Target, an ATPase from Pseudomonas (possibly a single domain of it): MRNFTVQYLFNGELRSHLFELKQEQLPVHEAALHLLELHFGDAENGLIMPPADASPEEIVQQAEVVGLTQIKVLD

Starting nanobody, numbered sequentially along the chain: EVQLVESGGGLVQPGGSLRLSCAASGFTLNYKSMAWFRQAPGKEREGVSGITVFFGKTYYADSVKGRFTISSDNAKNTVYLQMNSLRPEDTAVYYCARLGFIGGNKGNPADAEYWGKGTLVTVSS

Backbone model:
Amino acid sequence: MRNFTVQYLFNGELRSHLFELKQEQLPVHEAALHLLELHFGDAENGLIMPPADASPEEIVQQAEVVGLTQIKVLD
Amino acid sequence: EVQLVESGGGLVQPGGSLRLSCAASGFTLNYKSMAWFRQAPGKEREGVSGITVFFGKTYYADSVKGRFTISSDNAKNTVYLQMNSLRPEDTAVYYCARLGFIGGNKGNPADAEYWGKGTLVTVSS
Repeated sequence: MRNFTVQYLFNGELRSHLFELKQEQLPVHEAALHLLELHFGDAENGLIMPPADASPEEIVQQAEVVGLTQIKVLD
Repeated sequence: EVQLVESGGGLVQPGGSLRLSCAASGFTLNYKSMAWFRQAPGKEREGVSGITVFFGKTYYADSVKGRFTISSDNAKNTVYLQMNSLRPEDTAVYYCARLGFIGGNKGNPADAEYWGKGTLVTVSS
């Protein structure tokens, strides 16, 4: 288990969240997936969640569409 | 090139158990949302259970909670449905599906992108 602090804007408001994960690195697109789940996990999600075949770039773009921007994984 | 192949269906008495397998090829299970659906004669296809491995999240229809368990083995690229305490009303063709989006474990058949061929489960004395 490793801790990852993810800093981001949610609808323009600065946010920070600590994720405890079983991995050595957290790419920004995986941080975006965790943020999408955190904020929208219970929603009807065909318009919110990325397509199954989304590239890392498309995953981040979808997070931005729903208000999750400037995602940065801190050491 | 995406293929889903179900197996493990059969005839079982009420109260019995079966384990269904869905072998996936053409993609890895990693971020994908996978689900089991079923269709009984004369009824619409309905969601049974779903899993998104990346989030560690599962979904169960109310009618199967406590009796069915969904799981996955990423090394074998396979999703399982353990069905216990089977009832005659569980009789159906069971389909494995991959949803068209990442996340979400809801059992809406309109959200499925790829389907397996189905495996028949018959619960009868």

Every structure and outcome here is computed, so each verdict reflects a predicted interface and none rests on a measurement.

## Candidate 1: R98K/G100D

For the R98K/G100D variant, predicted affinity declines sharply from that of the starting design, which serves as the parent. In the parent's CDR3, Arg98 forms a salt bridge with target Asp53, and Gly100 makes a backbone-to-backbone hydrogen bond with target Ala52. The candidate has no reliable pose. Lysine keeps the charge with a shorter reach, while aspartate brings a negative charge near the target's Asp53; either could be responsible.

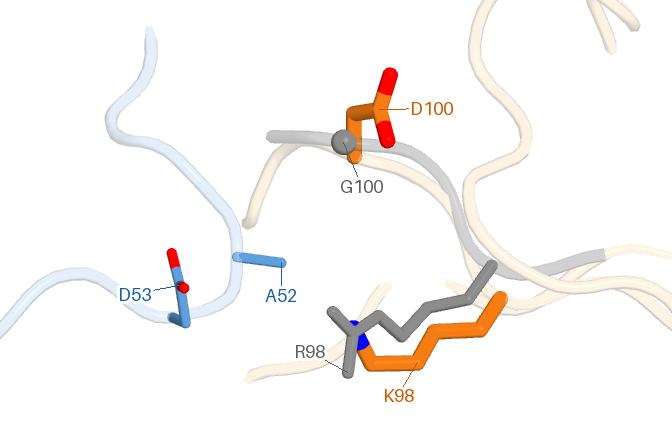
R98K/G100D beside target Ala52 and Asp53, with old side chains in gray, new ones in orange and target residues in blue. In every panel, a dashed line is a polar contact in that particular model; a bond that most other predictions lack is treated as absent in the text.

## Candidate 2: R98N/G103L

The binder with R98N/G103L is predicted to underperform the parent by a wide margin. Asparagine cannot form the salt bridge to target Asp53. Gly103, in CDR3, only grazes target Met49, but a glycine may be needed for the bend it allows in a loop. With no dependable pose, lost charge and added bulk both remain possible causes.

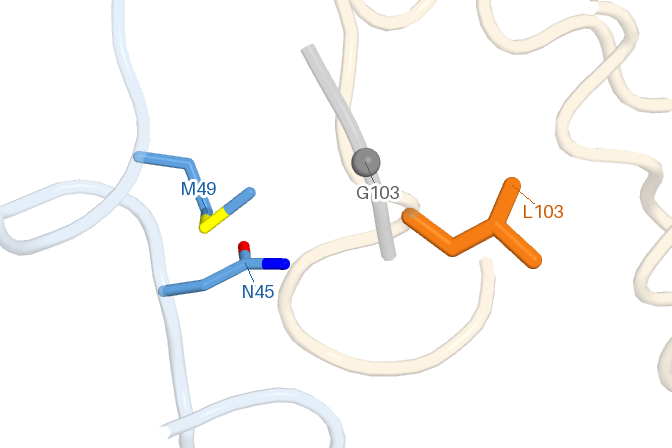
G103L near target Asn45 and Met49, with the variant laid onto the parent's pose.

## Candidate 3: Y31H/F55Y

Against the parent, Y31H/F55Y loses heavily on predicted affinity. Tyr31 in CDR1 hydrogen-bonds to target His29 and Glu30 and rests against both, as well as Leu33. Phe55 in CDR2 lies against target Leu33, Glu37 and Met49. Both swaps keep an aromatic ring, yet the candidate's placement is uncertain. Histidine may fall short of the tyrosine's partners, or the new hydroxyl at 55 may suit its partly hydrophobic surroundings poorly.

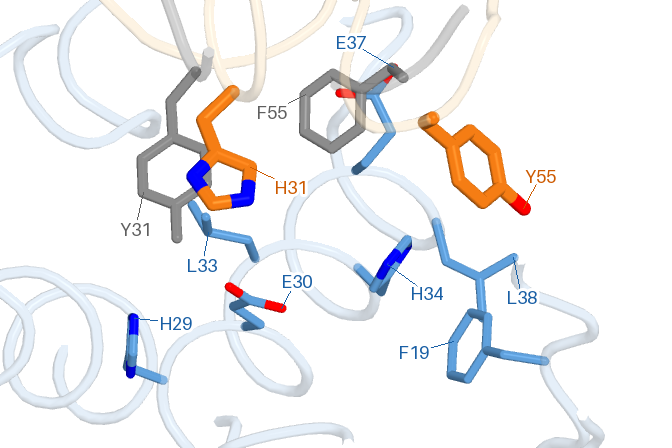
Y31H/F55Y with target residues including His29, Glu30, Leu33, His34 and Glu37.

## Candidate 4: F55R/I102F

Modelling of F55R/I102F against the target places it far below the parent. Ile102 in CDR3 nestles among target Leu33, Pro50, Ala52 and Ile59, and its backbone hydrogen-bonds to that of Pro50. Phenylalanine may be too large for this space. Arginine at 55 could in principle pair with target Glu37, but it gives up a hydrophobic ring beside Leu33 and Met49. No trustworthy pose emerges to test either idea.

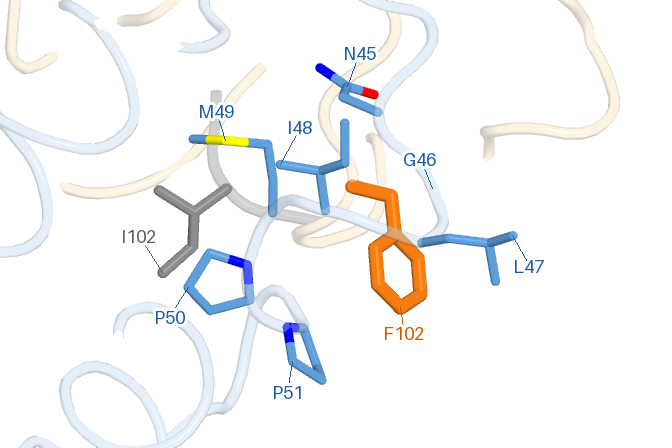
I102F beside the target loop from Asn45 to Pro51, with the variant laid onto the parent's pose.

## Candidate 5: F55Q/F101T

With F55Q/F101T, predicted affinity drops steeply. The parent's Phe101, in CDR3, leans on target Asn45 and Met49, so the candidate replaces both of the rings that flank that methionine with smaller, polar side chains. It does not settle into a clear pose. Lost cover over target Met49 is a plausible cause, though the two swaps cannot be judged separately.

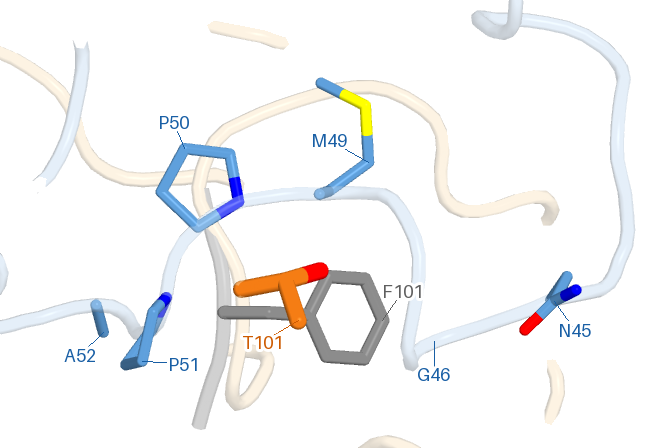
F101T with target Asn45, Gly46 and Met49 through Ala52.

## Candidate 6: Y31G/F55N

The Y31G/F55N binder is predicted to underperform the parent. Glycine removes the side chain that bonds to target His29 and Glu30, and asparagine offers little hydrophobic surface to Leu33 and Met49. Again the pose is unresolved. The decline is smaller than with the more conservative Y31H/F55Y, a difference the contacts do not explain.

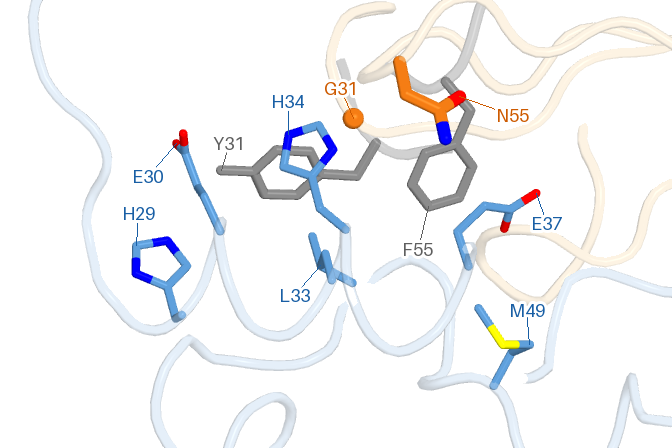
Y31G/F55N with target His29, Glu30, Leu33, His34, Glu37 and Met49.

## Candidate 7: F101V/G103V

On predicted affinity, F101V/G103V loses badly to the parent and yields no reliable pose. Valine is hydrophobic, but at 101 it has much less reach toward target Asn45 and Met49 than phenylalanine does. It also branches next to the backbone, so a pair of valines, one replacing a glycine, may keep CDR3 from taking its bound shape.

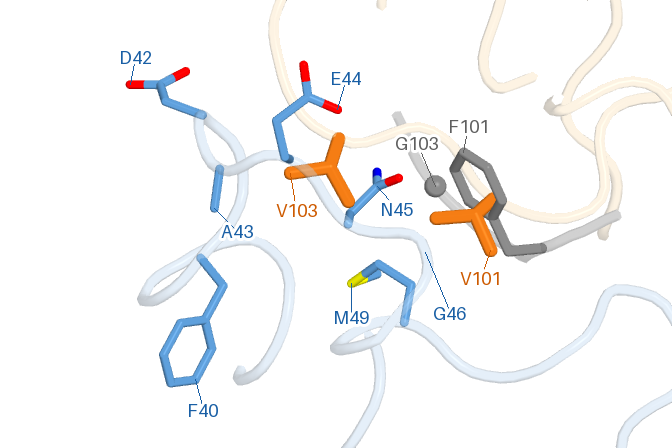
F101V/G103V near target residues including Glu44, Asn45, Gly46 and Met49, with the variant laid onto the parent's pose.

## Candidate 8: G103H/G104Q

Modelling places G103H/G104Q far below the parent, with no clear bound position. Neither CDR3 glycine offers much direct contact: Gly103 skims target Met49, and Gly104 has no lasting partner. The cost may therefore lie in crowding or loop shape. Every swap at 103 so far accompanies a large loss, which casts suspicion on that position, although none is tested alone.

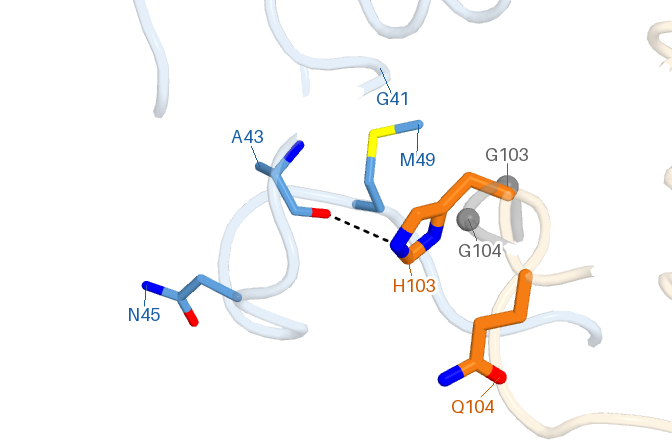
G103H/G104Q with target Gly41, Ala43, Asn45 and Met49.

## Candidate 9: N30D/F101H

For N30D/F101H, predicted affinity improves, and this candidate becomes the parent. Where Phe101 meets target Asn45 and Met49, His101 lies along Gly46, Leu47, Met49, Pro50 and Pro51. Histidine keeps a flat ring but is smaller and more polar, which may suit a target loop that mixes exposed backbone with nonpolar side chains. Position 30, in CDR1, has no stable target contact before or after. The contacts point to His101, but both swaps arrive together and both are carried forward.

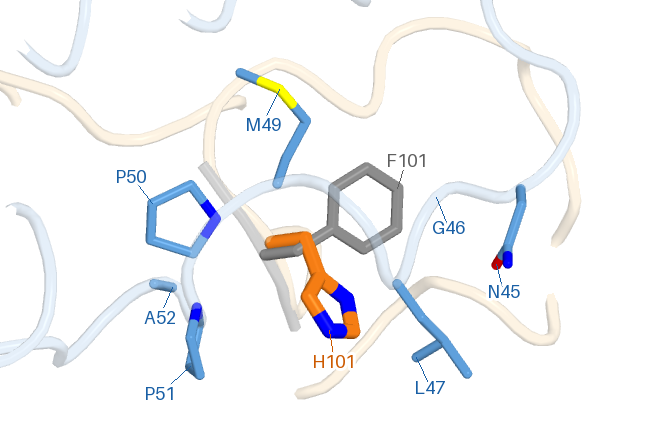
F101H with target Asn45, Gly46, Leu47 and Met49 through Ala52.

## Candidate 10: L99M/G104M

The binder with L99M/G104M is predicted to outbind the parent and takes its place, keeping both swaps. Met99 in CDR3 only brushes target Ala52, as the leucine does. Met104 reaches target Gly46 from a position that previously had no steady contact. A long, flexible side chain can plausibly lie over the backbone that a glycine leaves exposed, though Met99 may also contribute. Position 104 evidently accepts a side chain, which adds to the suspicion about 103 in candidate 8.

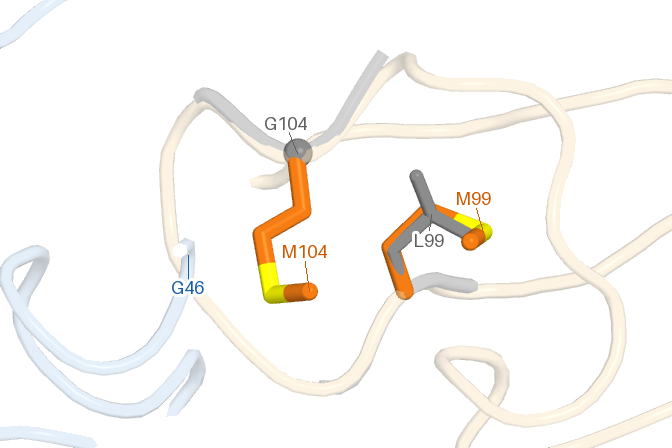
L99M/G104M with target Gly46.

## Candidate 11: H101Q/E113D

Against the parent, H101Q/E113D loses on predicted affinity. Gln101 hydrogen-bonds to the backbone of target Gly46 and Met49 and rests on Gly46, but gives up the histidine's packing against Leu47, Met49, Pro50 and Pro51. Position 113 in CDR3 hardly reaches target Ala52 with either acid, while binder Arg98 gains contact with that alanine. The new hydrogen bonds seem not to repay the loss of the ring, although E113D may share the cost.

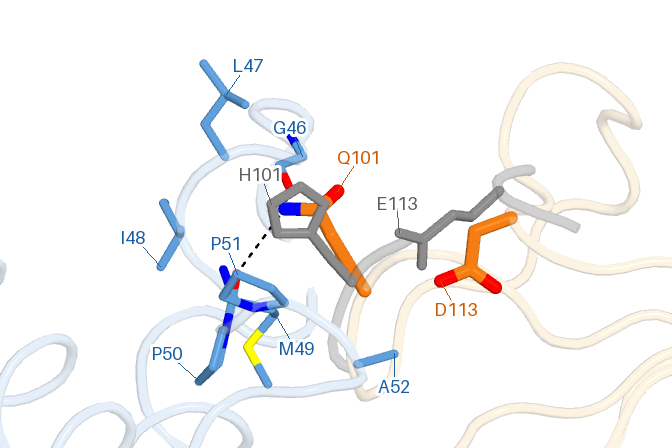
H101Q/E113D with the target loop from Gly46 to Ala52.

## Candidate 12: F54Y/F55L

Modelling of F54Y/F55L puts it far below the parent. Phe54 in CDR2 sits against target Glu30, Leu33 and His34; Tyr54 loses that packing and keeps only a hydrogen bond from its backbone to His34. Leu55 touches target Leu33, His34 and Glu37 but misses Met49, and binder Tyr31 loses Ile59. The paired phenylalanines appear to cover this helix and the adjacent methionine in a way that these close substitutes together cannot.

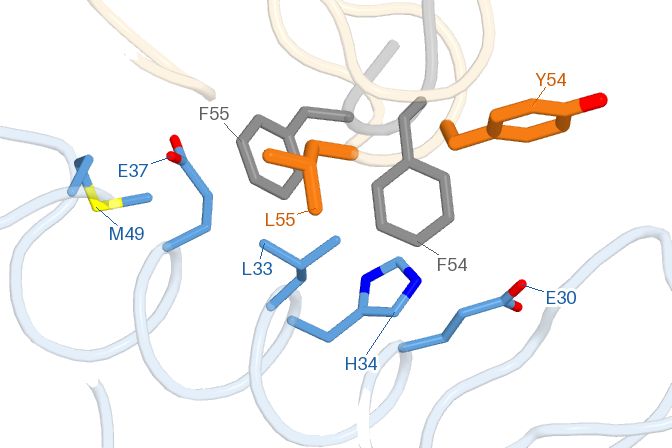
F54Y/F55L with target Glu30, Leu33, His34, Glu37 and Met49.

## Candidate 13: F54Y/G100I

For F54Y/G100I, predicted affinity declines. Here Tyr54 hydrogen-bonds to and lies against target Glu30 and His34, but again leaves Leu33. Ile100 preserves the backbone bond to target Ala52. Elsewhere, binder Ile102 gains target Ile59, while Phe55 loses Met49 and His101 loses Leu47 and Pro51. Either swap could cause this shift, which on balance seems to trade useful nonpolar contact for polar bonds.

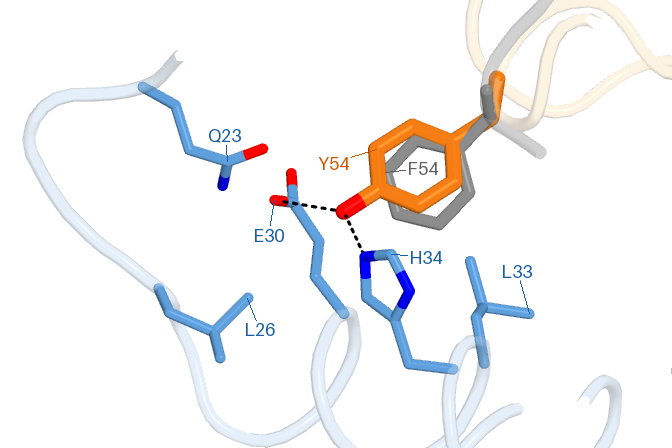
F54Y with target residues including Glu30, Leu33 and His34.

## Candidate 14: D111N

The binder with D111N alone is predicted to outbind the parent, and it becomes the new parent. Asp111 in CDR3 has no stable target contact, and Asn111 only grazes target Glu44. The larger changes are nearby: binder Met104 now also lies against target Glu44 and Asn45, and His101 hydrogen-bonds to the Gly46 backbone. His101 gives up target Leu47, and Lys57 in CDR2 stops packing against Glu37. Removing a negative charge probably lets CDR3 settle closer to the acidic Glu44.

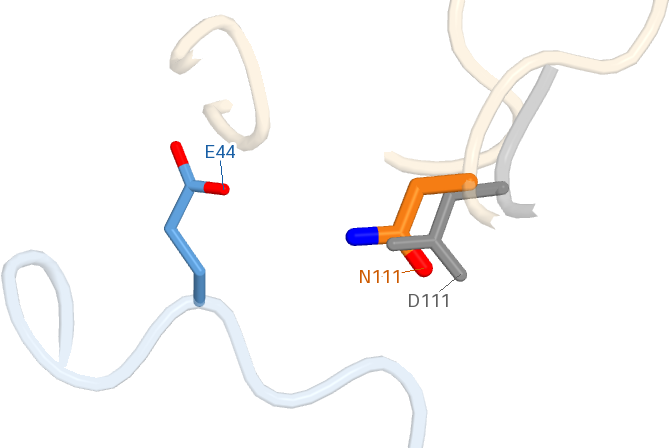
D111N with target Glu44.

## Candidate 15: N111G

Against the parent, N111G loses on predicted affinity. The light touch on target Glu44 disappears, along with Met104's packing on Glu44 and Asn45 and the hydrogen bond from the binder's Asn105 backbone to Glu44. Binder His101 regains target Leu47 and Ile102 regains Pro50, without making up the difference. Glycine is also uncharged, so charge is only part of the explanation: the asparagine side chain probably helps hold the loop in place.

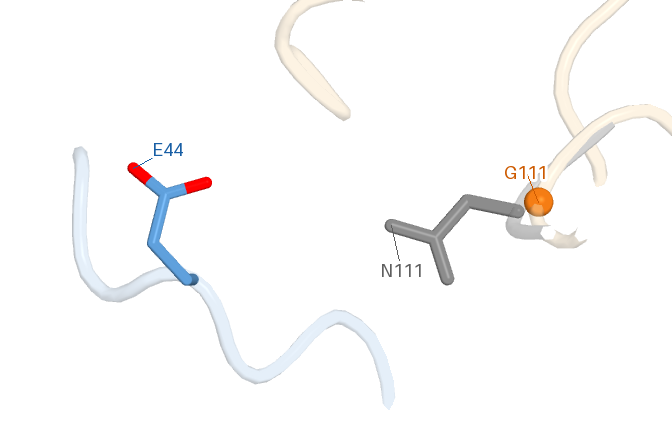
N111G with target Glu44.

## Candidate 16: N105L

Modelling of N105L places it far below the parent. Asn105 in CDR3 bonds to target Glu44 through its backbone, whereas Leu105 has no lasting contact. Binder Lys106 also loses its backbone bond to Glu44, and Met104 comes away from Glu44 and Asn45. Gains from binder Lys57 to target Glu37, His101 to the Met49 backbone and Ile102 to Pro50 do not compensate. Leucine has the same backbone groups, so the likely cause is a changed turn; asparagine favors conformations that leucine adopts less readily.

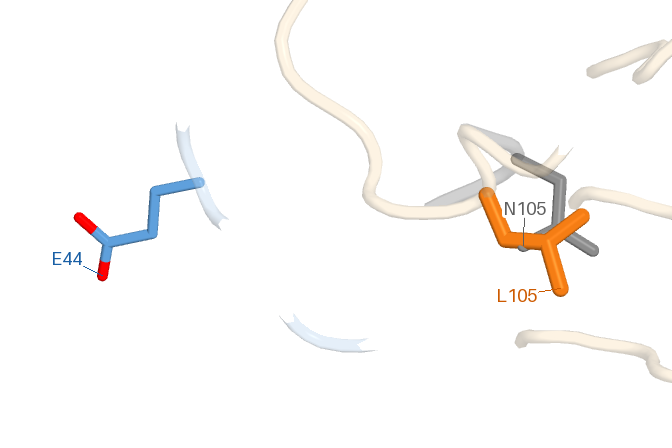
N105L with target Glu44.

## Candidate 17: H101I

For H101I, predicted affinity falls sharply, and no dependable pose remains. The parent's His101 hydrogen-bonds to the backbone of target Gly46 and packs against Gly46, Met49, Pro50 and Pro51. Isoleucine has neither the ring nor the side-chain donor. This lone swap echoes the paired threonine and valine swaps, suggesting that side chains branched next to the backbone fit position 101 poorly, even when hydrophobic.

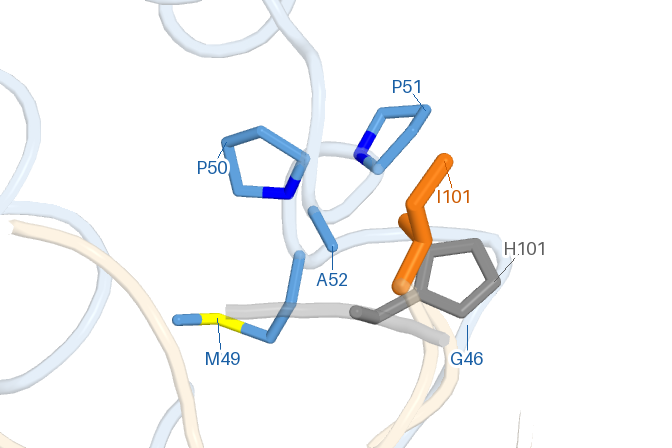
H101I with target Gly46 and Met49 through Ala52, with the variant laid onto the parent's pose.

## Candidate 18: F55D/N105I

The F55D/N105I binder is predicted to underperform the parent severely. Asp55 loses the ring's contacts with target Leu33, His34, Glu37 and Met49 and sets a negative charge beside Glu37. Ile105, like leucine, loses the backbone bond to target Glu44. Binder Lys57 gains a salt bridge to target Asp42, but Tyr31 loses His29 and Ile59, and His101 loses its bond to Gly46. Both swaps plausibly do harm.

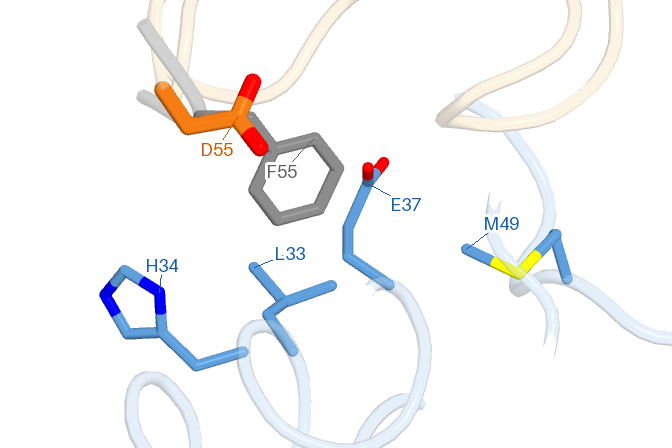
F55D with target Leu33, His34, Glu37 and Met49.

## The overall best

Candidate 14 is the best design, carrying N30D/L99M/F101H/G104M/D111N. Its predicted binding is far better than that of the starting nanobody, and its modelled interface is of moderate confidence.

Final sequence: EVQLVESGGGLVQPGGSLRLSCAASGFTLDYKSMAWFRQAPGKEREGVSGITVFFGKTYYADSVKGRFTISSDNAKNTVYLQMNSLRPEDTAVYYCARMGHIGMNKGNPANAEYWGKGTLVTVSS

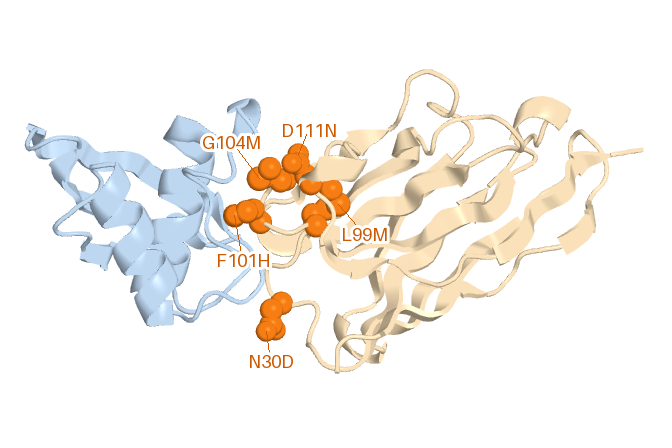
The final complex, with the target in pale blue, the binder in pale orange and the side chains that differ from the start as orange spheres.

## What this target wants

On the target helix from His29 to Glu37, the predictions favor aromatic side chains gathered around Leu33. Binder Tyr31 supplies hydrogen bonds to His29 and Glu30, Phe54 covers Glu30, Leu33 and His34, and Phe55 extends that cover to Glu37 and Met49. Every candidate that alters one of these three fares worse, though always with two swaps at once.

Along the target loop from Glu44 to Ala52, the predictions favor a CDR3 shaped for backbone hydrogen bonds: binder Gly100 to Ala52, Ile102 to Pro50, and Asn105 and Lys106 to Glu44. Ile102 also packs against target Leu33, and Lys32 in CDR1 adds a bond to the Ala52 backbone. Position 101 does best with histidine, which combines a ring with a hydrogen-bond donor. A flexible methionine suits 104, and asparagine at 105 and 111 appears to support the loop against Glu44.

The predictions disfavor isoleucine and probably other branched side chains at 101, bulky aliphatic ones at 105, and aspartate facing the target's acids, as at 55 and 111. On weaker evidence from paired swaps, they also favor keeping Gly103 and Arg98, although the arginine's salt bridge to target Asp53 is absent from the final model. Added hydrogen bonds or salt bridges do not rescue the candidates that lose ring packing.